# A nanobody against a Pirellulaceae carboxypeptidase regulatory-like domain

The target is a carboxypeptidase regulatory-like domain-containing protein from Pirellulaceae, possibly just one domain of it. The site spans several strands and neighboring loops, mixing acidic side chains with prolines, serines and a few aliphatic residues.

Target sequence: MKFYLPLLLTAAFTISVGCNSQATLGTIHGTVTSDGAPLTEATISFRNIDTGESISDELDDQGLFDITAAGGIKPGKYKVAIIPPEVEVSRGPNSSPVLQPKEMPNLPKQYRSMNTTPLIKEVVAGENDFSIELKQ

Starting nanobody: QVKLEESGGGLVQAGGSLRLSCAASGSTLSTYTVGWFRQAPGKEREFVADITPGDNKTYYADSVKGRFTIYRDNYKNTVYLQMNSLKPEDTAVYYCNAIRGPIGFRYWGQGTQVTVSS

Structure prediction before any mutation:
Amino acid sequence: MKFYLPLLLTAAFTISVGCNSQATLGTIHGTVTSDGAPLTEATISFRNIDTGESISDELDDQGLFDITAAGGIKPGKYKVAIIPPEVEVSRGPNSSPVLQPKEMPNLPKQYRSMNTTPLIKEVVAGENDFSIELKQ
Amino acid sequence: QVKLEESGGGLVQAGGSLRLSCAASGSTLSTYTVGWFRQAPGKEREFVADITPGDNKTYYADSVKGRFTIYRDNYKNTVYLQMNSLKPEDTAVYYCNAIRGPIGFRYWGQGTQVTVSS
């Protein structure tokens, strides 16, 4: 039967392919490890070195994090810091909060600030996968 | 995951007013202590104000007491800093900061420039 099959195939596949949903943002899936073990109970933070755009996620009990909300973040170069949790224990003389960070011996201090971190990651449009191993 | 976006900075004459906004996406700010820090060129980042979750208790640095007001709008998921009677000494990049819950996870925004001309 000559042309009925092509018509059915055409109708089924005239939908614009996923290129119409081409991501202009980058999503991130990643892990953080130190000394071969997952780093947990900390925040991973990304800051665009050109624009200052920032986003953060919490490391789970497997050291995993995801940056997927709103389709991700703008492509570019990001500094990456890993921040121990902090609790307010008092207020200082100028009402400034006095914070006590959790002791985290497997989180070397260089990674704890955007000013000191050696971590720079390139985020591209679409999916990004980062395996971050911290050096002692 | 949390993204904080500051807005409302700009150039203003001494004695003028600005309102900074810190809008969050990816989480609701109602469970966060949200605050503002500022950093002028060549100086360390300093505390400006914050507001606690739940009771909305506010704290202010002495240099801004009576001139700045921090408040929260949970419906808009936004924290505001109303800055009145601005002085040239208030010139800085202002950063939003949020700390969530008893574990104390901390998040920072990108910063917004405030410039107060004499």

Numbering is sequential along each chain rather than following an antibody scheme. All structures and effects on binding are computed, and none has been tested experimentally. Each variant is compared with the parent, the best design up to that point.

## CDR2 and the start of CDR3

The first variant is Asp50Trp/Thr52Leu. The binder's Asp50 forms a salt bridge with target Arg91 but lies near the like-charged Glu88, while Thr52 has no lasting contact. The pair is predicted to be beneficial, and both edits pass into the parent. Trp50 rests against target Leu99, Leu52 grazes Pro97, and the binder's Tyr59 gains contact with Ser96 and Pro97. Relieving repulsion and adding nonpolar surface may outweigh the lost salt bridge, though neither edit can be credited alone.

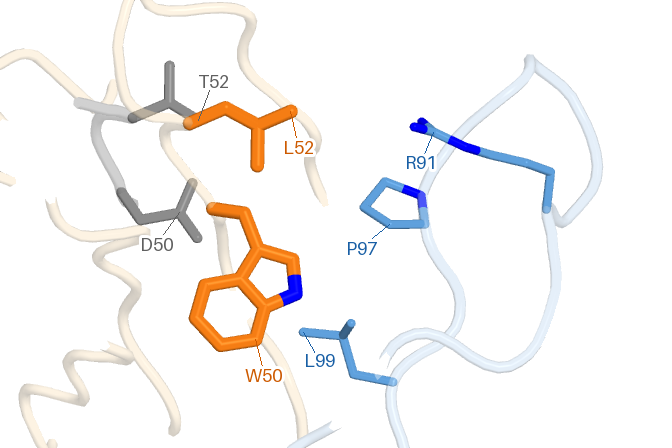
Asp50Trp/Thr52Leu near target Arg91, Pro97 and Leu99, with old side chains gray, new ones orange and target residues blue. The close-ups each come from a single predicted structure, whose polar contacts are dashed; some don't hold up in repeat predictions, and the text doesn't count them.

Gly101Leu changes a CDR3 residue that has no stable contact with the target. This variant is predicted to bind far more tightly and becomes the parent. The pose shifts, and Leu101 settles against target Glu88, Pro97 and Leu99. The binder's Pro102 gains a backbone hydrogen bond with Glu88 and Ile103 meets Val87, while Gln1 gives up some contacts. The leucine probably covers a nonpolar patch that glycine leaves open, helping seat the loop along the target's strand.

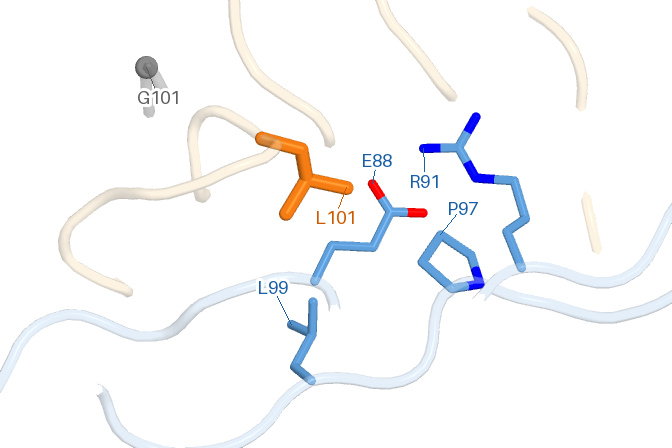
Gly101Leu with target Glu88, Arg91, Pro97 and Leu99, the old binder superimposed on the new pose.

## CDR3 along the acidic strands

In Pro102Leu/Phe105Met, the proline being replaced bonds through its backbone to target Glu88, and the phenylalanine lies against Glu41, Ala42, Thr43, Glu58 and Pro85. The variant underperforms badly in silico and is dropped. No reliable binding arrangement emerges. Losing proline's rigidity, the aromatic ring or both could be responsible.

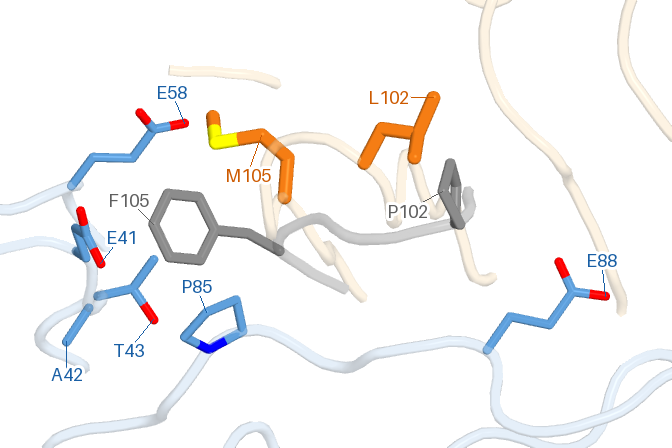
Pro102Leu/Phe105Met superimposed on the parent's pose, with target Glu41, Ala42, Thr43, Glu58, Pro85 and Glu88.

Phe105Trp alone puts a larger ring into that same niche between target Ala42, Glu58 and Pro85. It is predicted to be strongly deleterious, so Phe105 stays. Of the original partners, tryptophan keeps only Thr43, and it reaches Ile83 instead. The indole is probably too bulky to sit where the phenyl ring does.

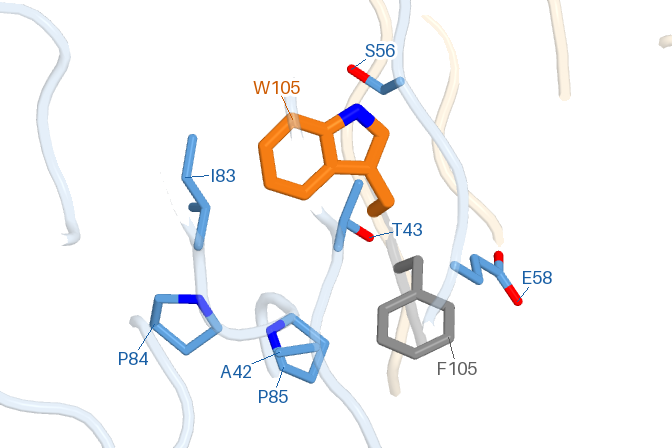
Phe105Trp among target Ala42, Thr43, Ser56, Glu58, Ile83, Pro84 and Pro85.

Next door, Arg106Phe replaces a side chain that lies along target Glu86 and forms a salt bridge with it. Predicted binding is much weaker, and the parent keeps arginine. Phe106 touches Glu86 and Leu99, but the salt bridge is gone, as are the contacts of binder Ile99 with target Leu99 and binder Leu101 with Glu88. Nonpolar contact seems a poor substitute for charge pairing here.

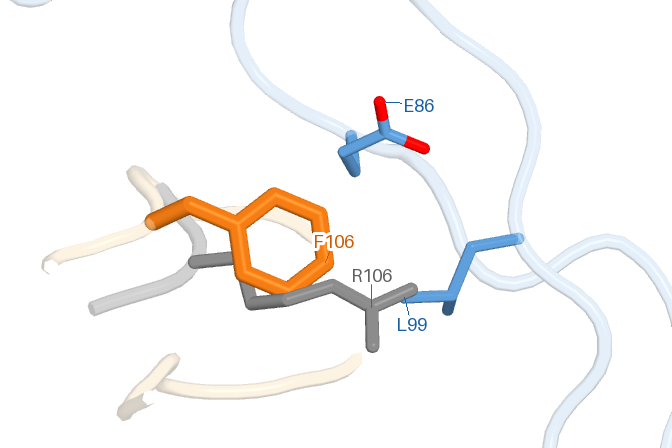
Arg106Phe beside target Glu86 and Leu99.

## The patch around target Pro97

Leu52Tyr/Leu101Met alters two binder leucines: Leu52 now just brushes target Arg91, and Leu101 contacts Glu88, Pro97 and Leu99. In silico the pair underperforms by a wide margin, and neither edit is kept. Tyr52 hydrogen-bonds to Glu88 and meets Arg91 and Pro97, and the binder's Asp55 gains a salt bridge with Arg91. Met101 retains Glu88 and Leu99 but loses Pro97. Branched leucine may fit better than flexible methionine, but the contacts do not readily explain so large a loss.

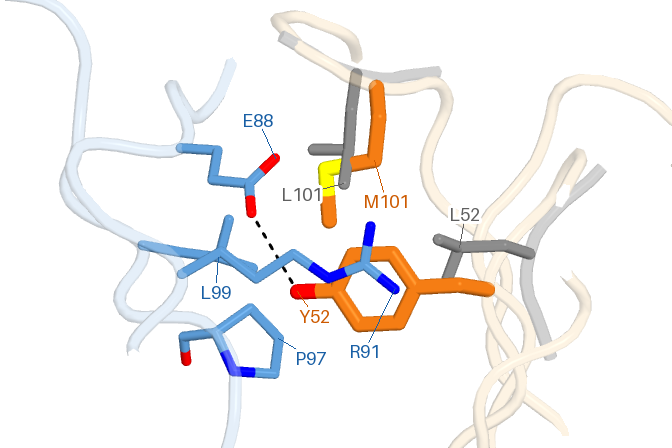
Leu52Tyr/Leu101Met with target Glu88, Arg91, Pro97 and Leu99.

## The middle of CDR3

Gly104Ser adds a small side chain where the binder's backbone hydrogen-bonds to the backbone of target Glu86. The edit is predicted to be highly deleterious and is discarded. The model cannot place this variant with confidence. There may be no room for a side chain, or the loop may need backbone angles that glycine adopts most easily.

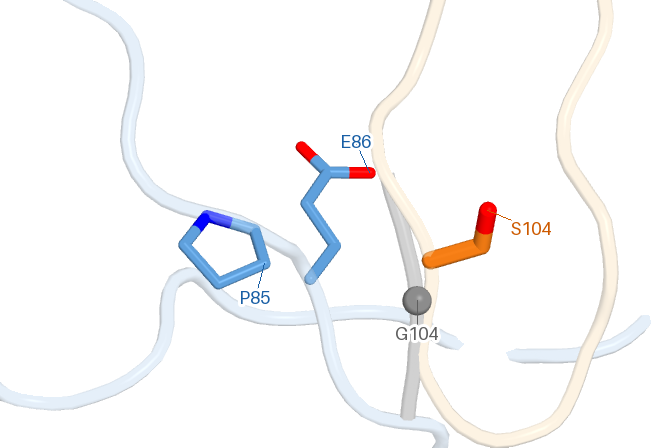
Gly104Ser next to target Pro85 and Glu86.

Ile103Val trims a side chain that touches target Val87 and Lys102. The predicted effect is neutral, and the parent remains as it is. Val103 keeps Val87 and loses Lys102, suggesting that the lysine contact contributes little.

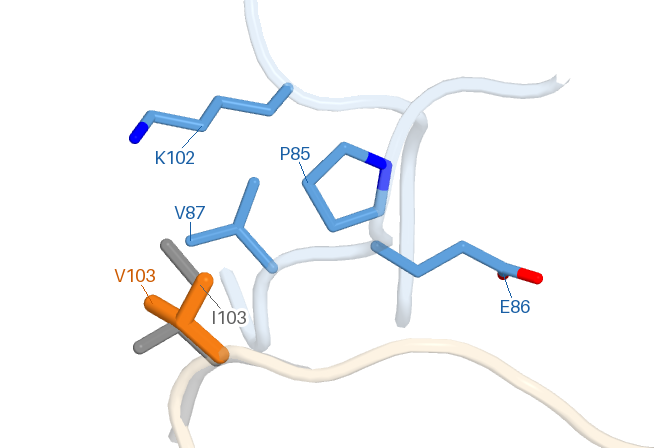
Ile103Val with target Pro85, Glu86, Val87 and Lys102.

## CDR2 position 50

Trp50Asp restores the starting residue at a position where tryptophan now only skims target Ser96, Pro97 and Leu99. The reversion is predicted to bind far more weakly, so Trp50 remains. No dependable pose is found. Such light contacts do not explain the loss, but returning a negative charge near target Glu88 might, particularly in the shifted pose that comes with Leu101.

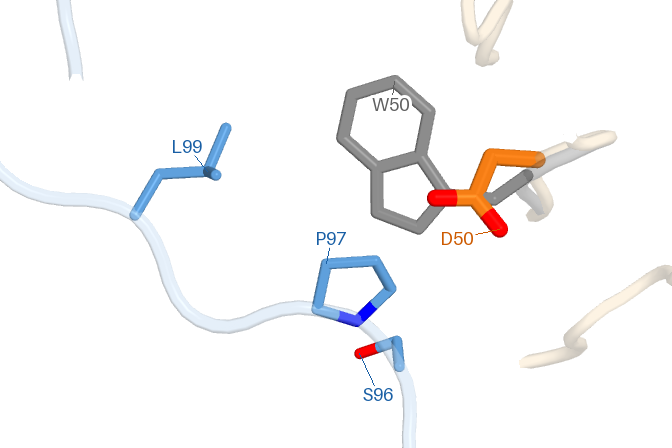
Trp50Asp superimposed on the parent's pose, with target Ser96, Pro97 and Leu99.

## The flanks of CDR3

Phe105Leu/Arg106His changes both the ring beside target Ala42 and Pro85 and the salt-bridge partner of Glu86. This variant underperforms in silico and is set aside. Leu105 keeps Ala42, Glu58 and Pro85 but loses Glu41 and Thr43, while His106 contacts Glu86 with a hydrogen bond in place of the salt bridge. Each may be only a partial stand-in, although their costs cannot be separated.

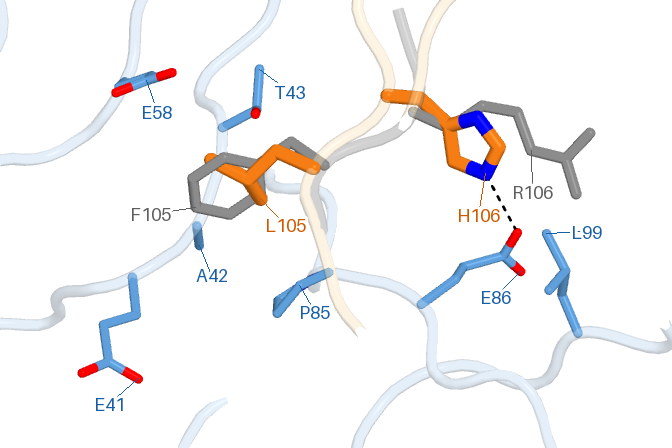
Phe105Leu/Arg106His with target Glu41, Ala42, Thr43, Glu58, Pro85, Glu86 and Leu99.

Ile99Lys/Arg106His combines the same replacement of Glu86's partner with a change to the binder's Ile99, which leans on the target's Leu99. The prediction is strongly deleterious, and the pair is not adopted. Its placement on the target is uncertain. Because His106 is compatible with a defined pose in the previous variant, suspicion falls on putting charged lysine at a nonpolar contact, though that edit is not tested alone.

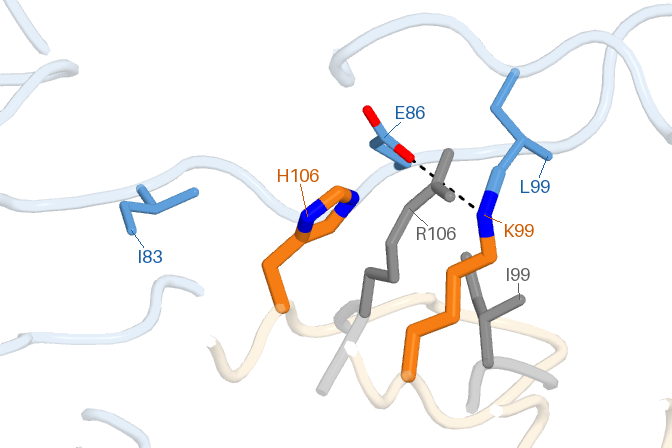
Ile99Lys/Arg106His near target Ile83, Glu86 and Leu99.

Phe105Tyr adds a hydroxyl to the ring that contacts target Glu41, Ala42, Thr43, Glu58 and Pro85. It performs about as well as the parent in silico, and Phe105 is retained. Tyrosine preserves all these contacts and hydrogen-bonds to the backbone of Ala42. The new bond may merely repay the cost of taking the hydroxyl out of water.

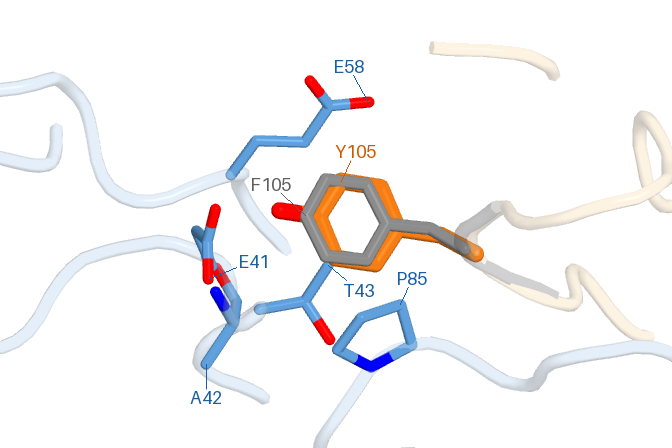
Phe105Tyr among target Glu41, Ala42, Thr43, Glu58 and Pro85.

## The loop backbone and its neighbors

Pro102His/Phe105Val replaces the proline bonded to target Glu88 and the ring lying against Thr43 and Pro85. Much weaker binding is predicted, and the parent stands. The model settles on no trustworthy complex. Valine may underfill the niche and histidine may loosen the loop, but the proline's role is not isolated.

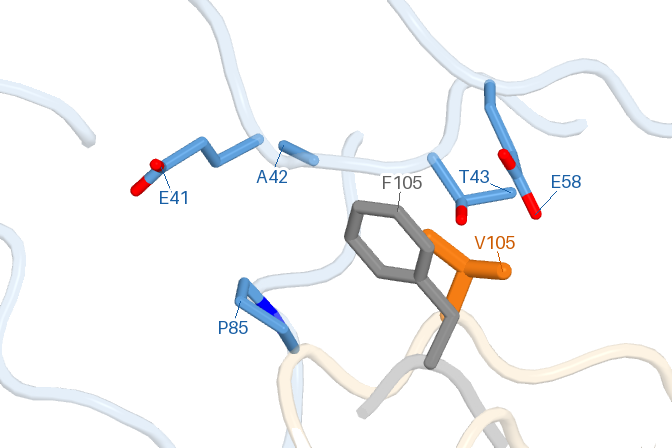
Phe105Val with target Glu41, Ala42, Thr43, Glu58 and Pro85.

Gly104Val places a branched, nonpolar side chain at the backbone link to target Glu86. It underperforms severely in silico and is rejected. As with serine, there is no convincing pose, which points to size or backbone geometry more than polarity.

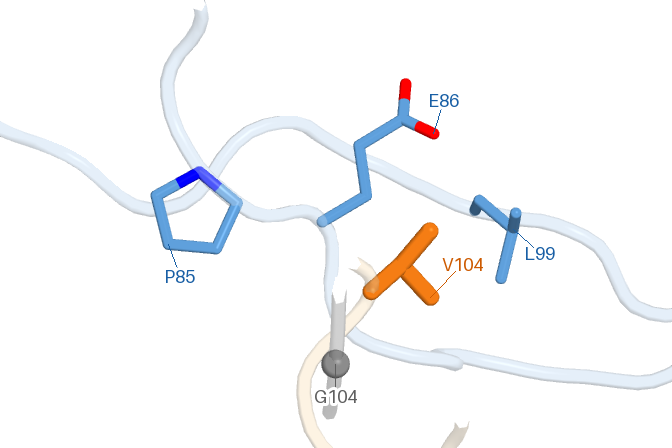
Gly104Val near target Pro85, Glu86 and Leu99.

Trp50Phe/Gly104Ala shrinks the ring that grazes target Ser96, Pro97 and Leu99 and adds a methyl group to the glycine paired with Glu86. The combination is predicted to be very deleterious and is not carried forward. The binder again lacks a well-defined placement. Alanine could account for this, given the other Gly104 edits, so Phe50 cannot be judged separately.

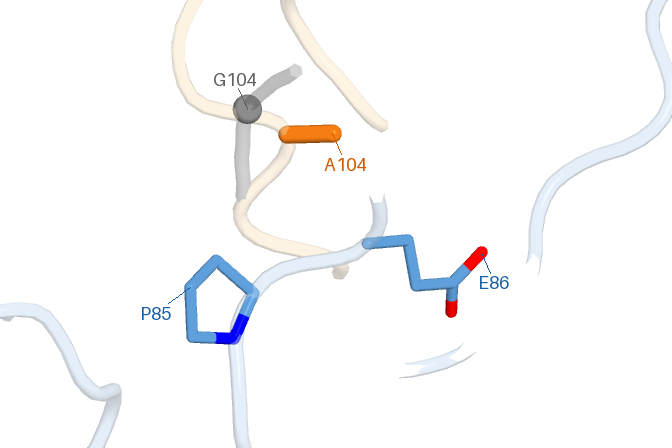
Gly104Ala beside target Pro85 and Glu86.

## What the target wants from a binder

The best design is Asp50Trp/Thr52Leu/Gly101Leu. It is predicted to bind far more tightly than the starting nanobody, with moderate confidence in the modeled interface.

Final nanobody: QVKLEESGGGLVQAGGSLRLSCAASGSTLSTYTVGWFRQAPGKEREFVAWILPGDNKTYYADSVKGRFTIYRDNYKNTVYLQMNSLKPEDTAVYYCNAIRLPIGFRYWGQGTQVTVSS

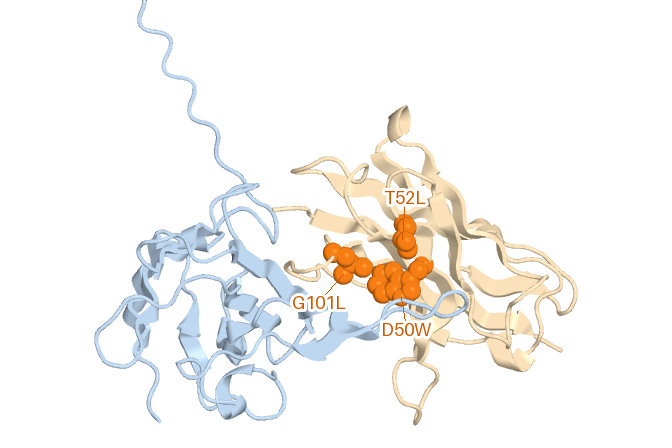
The final complex, with the target pale blue, the binder pale orange and side chains that differ from the start as orange spheres.

The predictions favor an interface carried by CDR3, with the backbones of Pro102 and Gly104 bonded to target Glu88 and Glu86. Binder position 101 is best served by leucine against target Pro97 and Leu99, with nonpolar Ile99 alongside. Position 103 accepts isoleucine or valine against target Val87. Position 104 favors glycine, position 105 phenylalanine or tyrosine, and position 106 arginine paired with target Glu86. In CDR2, Trp50 with Leu52 is the preferred combination among those tried.

The predictions argue against a side chain at binder position 104, tryptophan at 105, phenylalanine at 106 and aspartate at 50. Replacing Pro102, putting lysine at 99, using aliphatic residues at 105 or combining Tyr52 with Met101 also looks risky, although that evidence comes only from paired edits.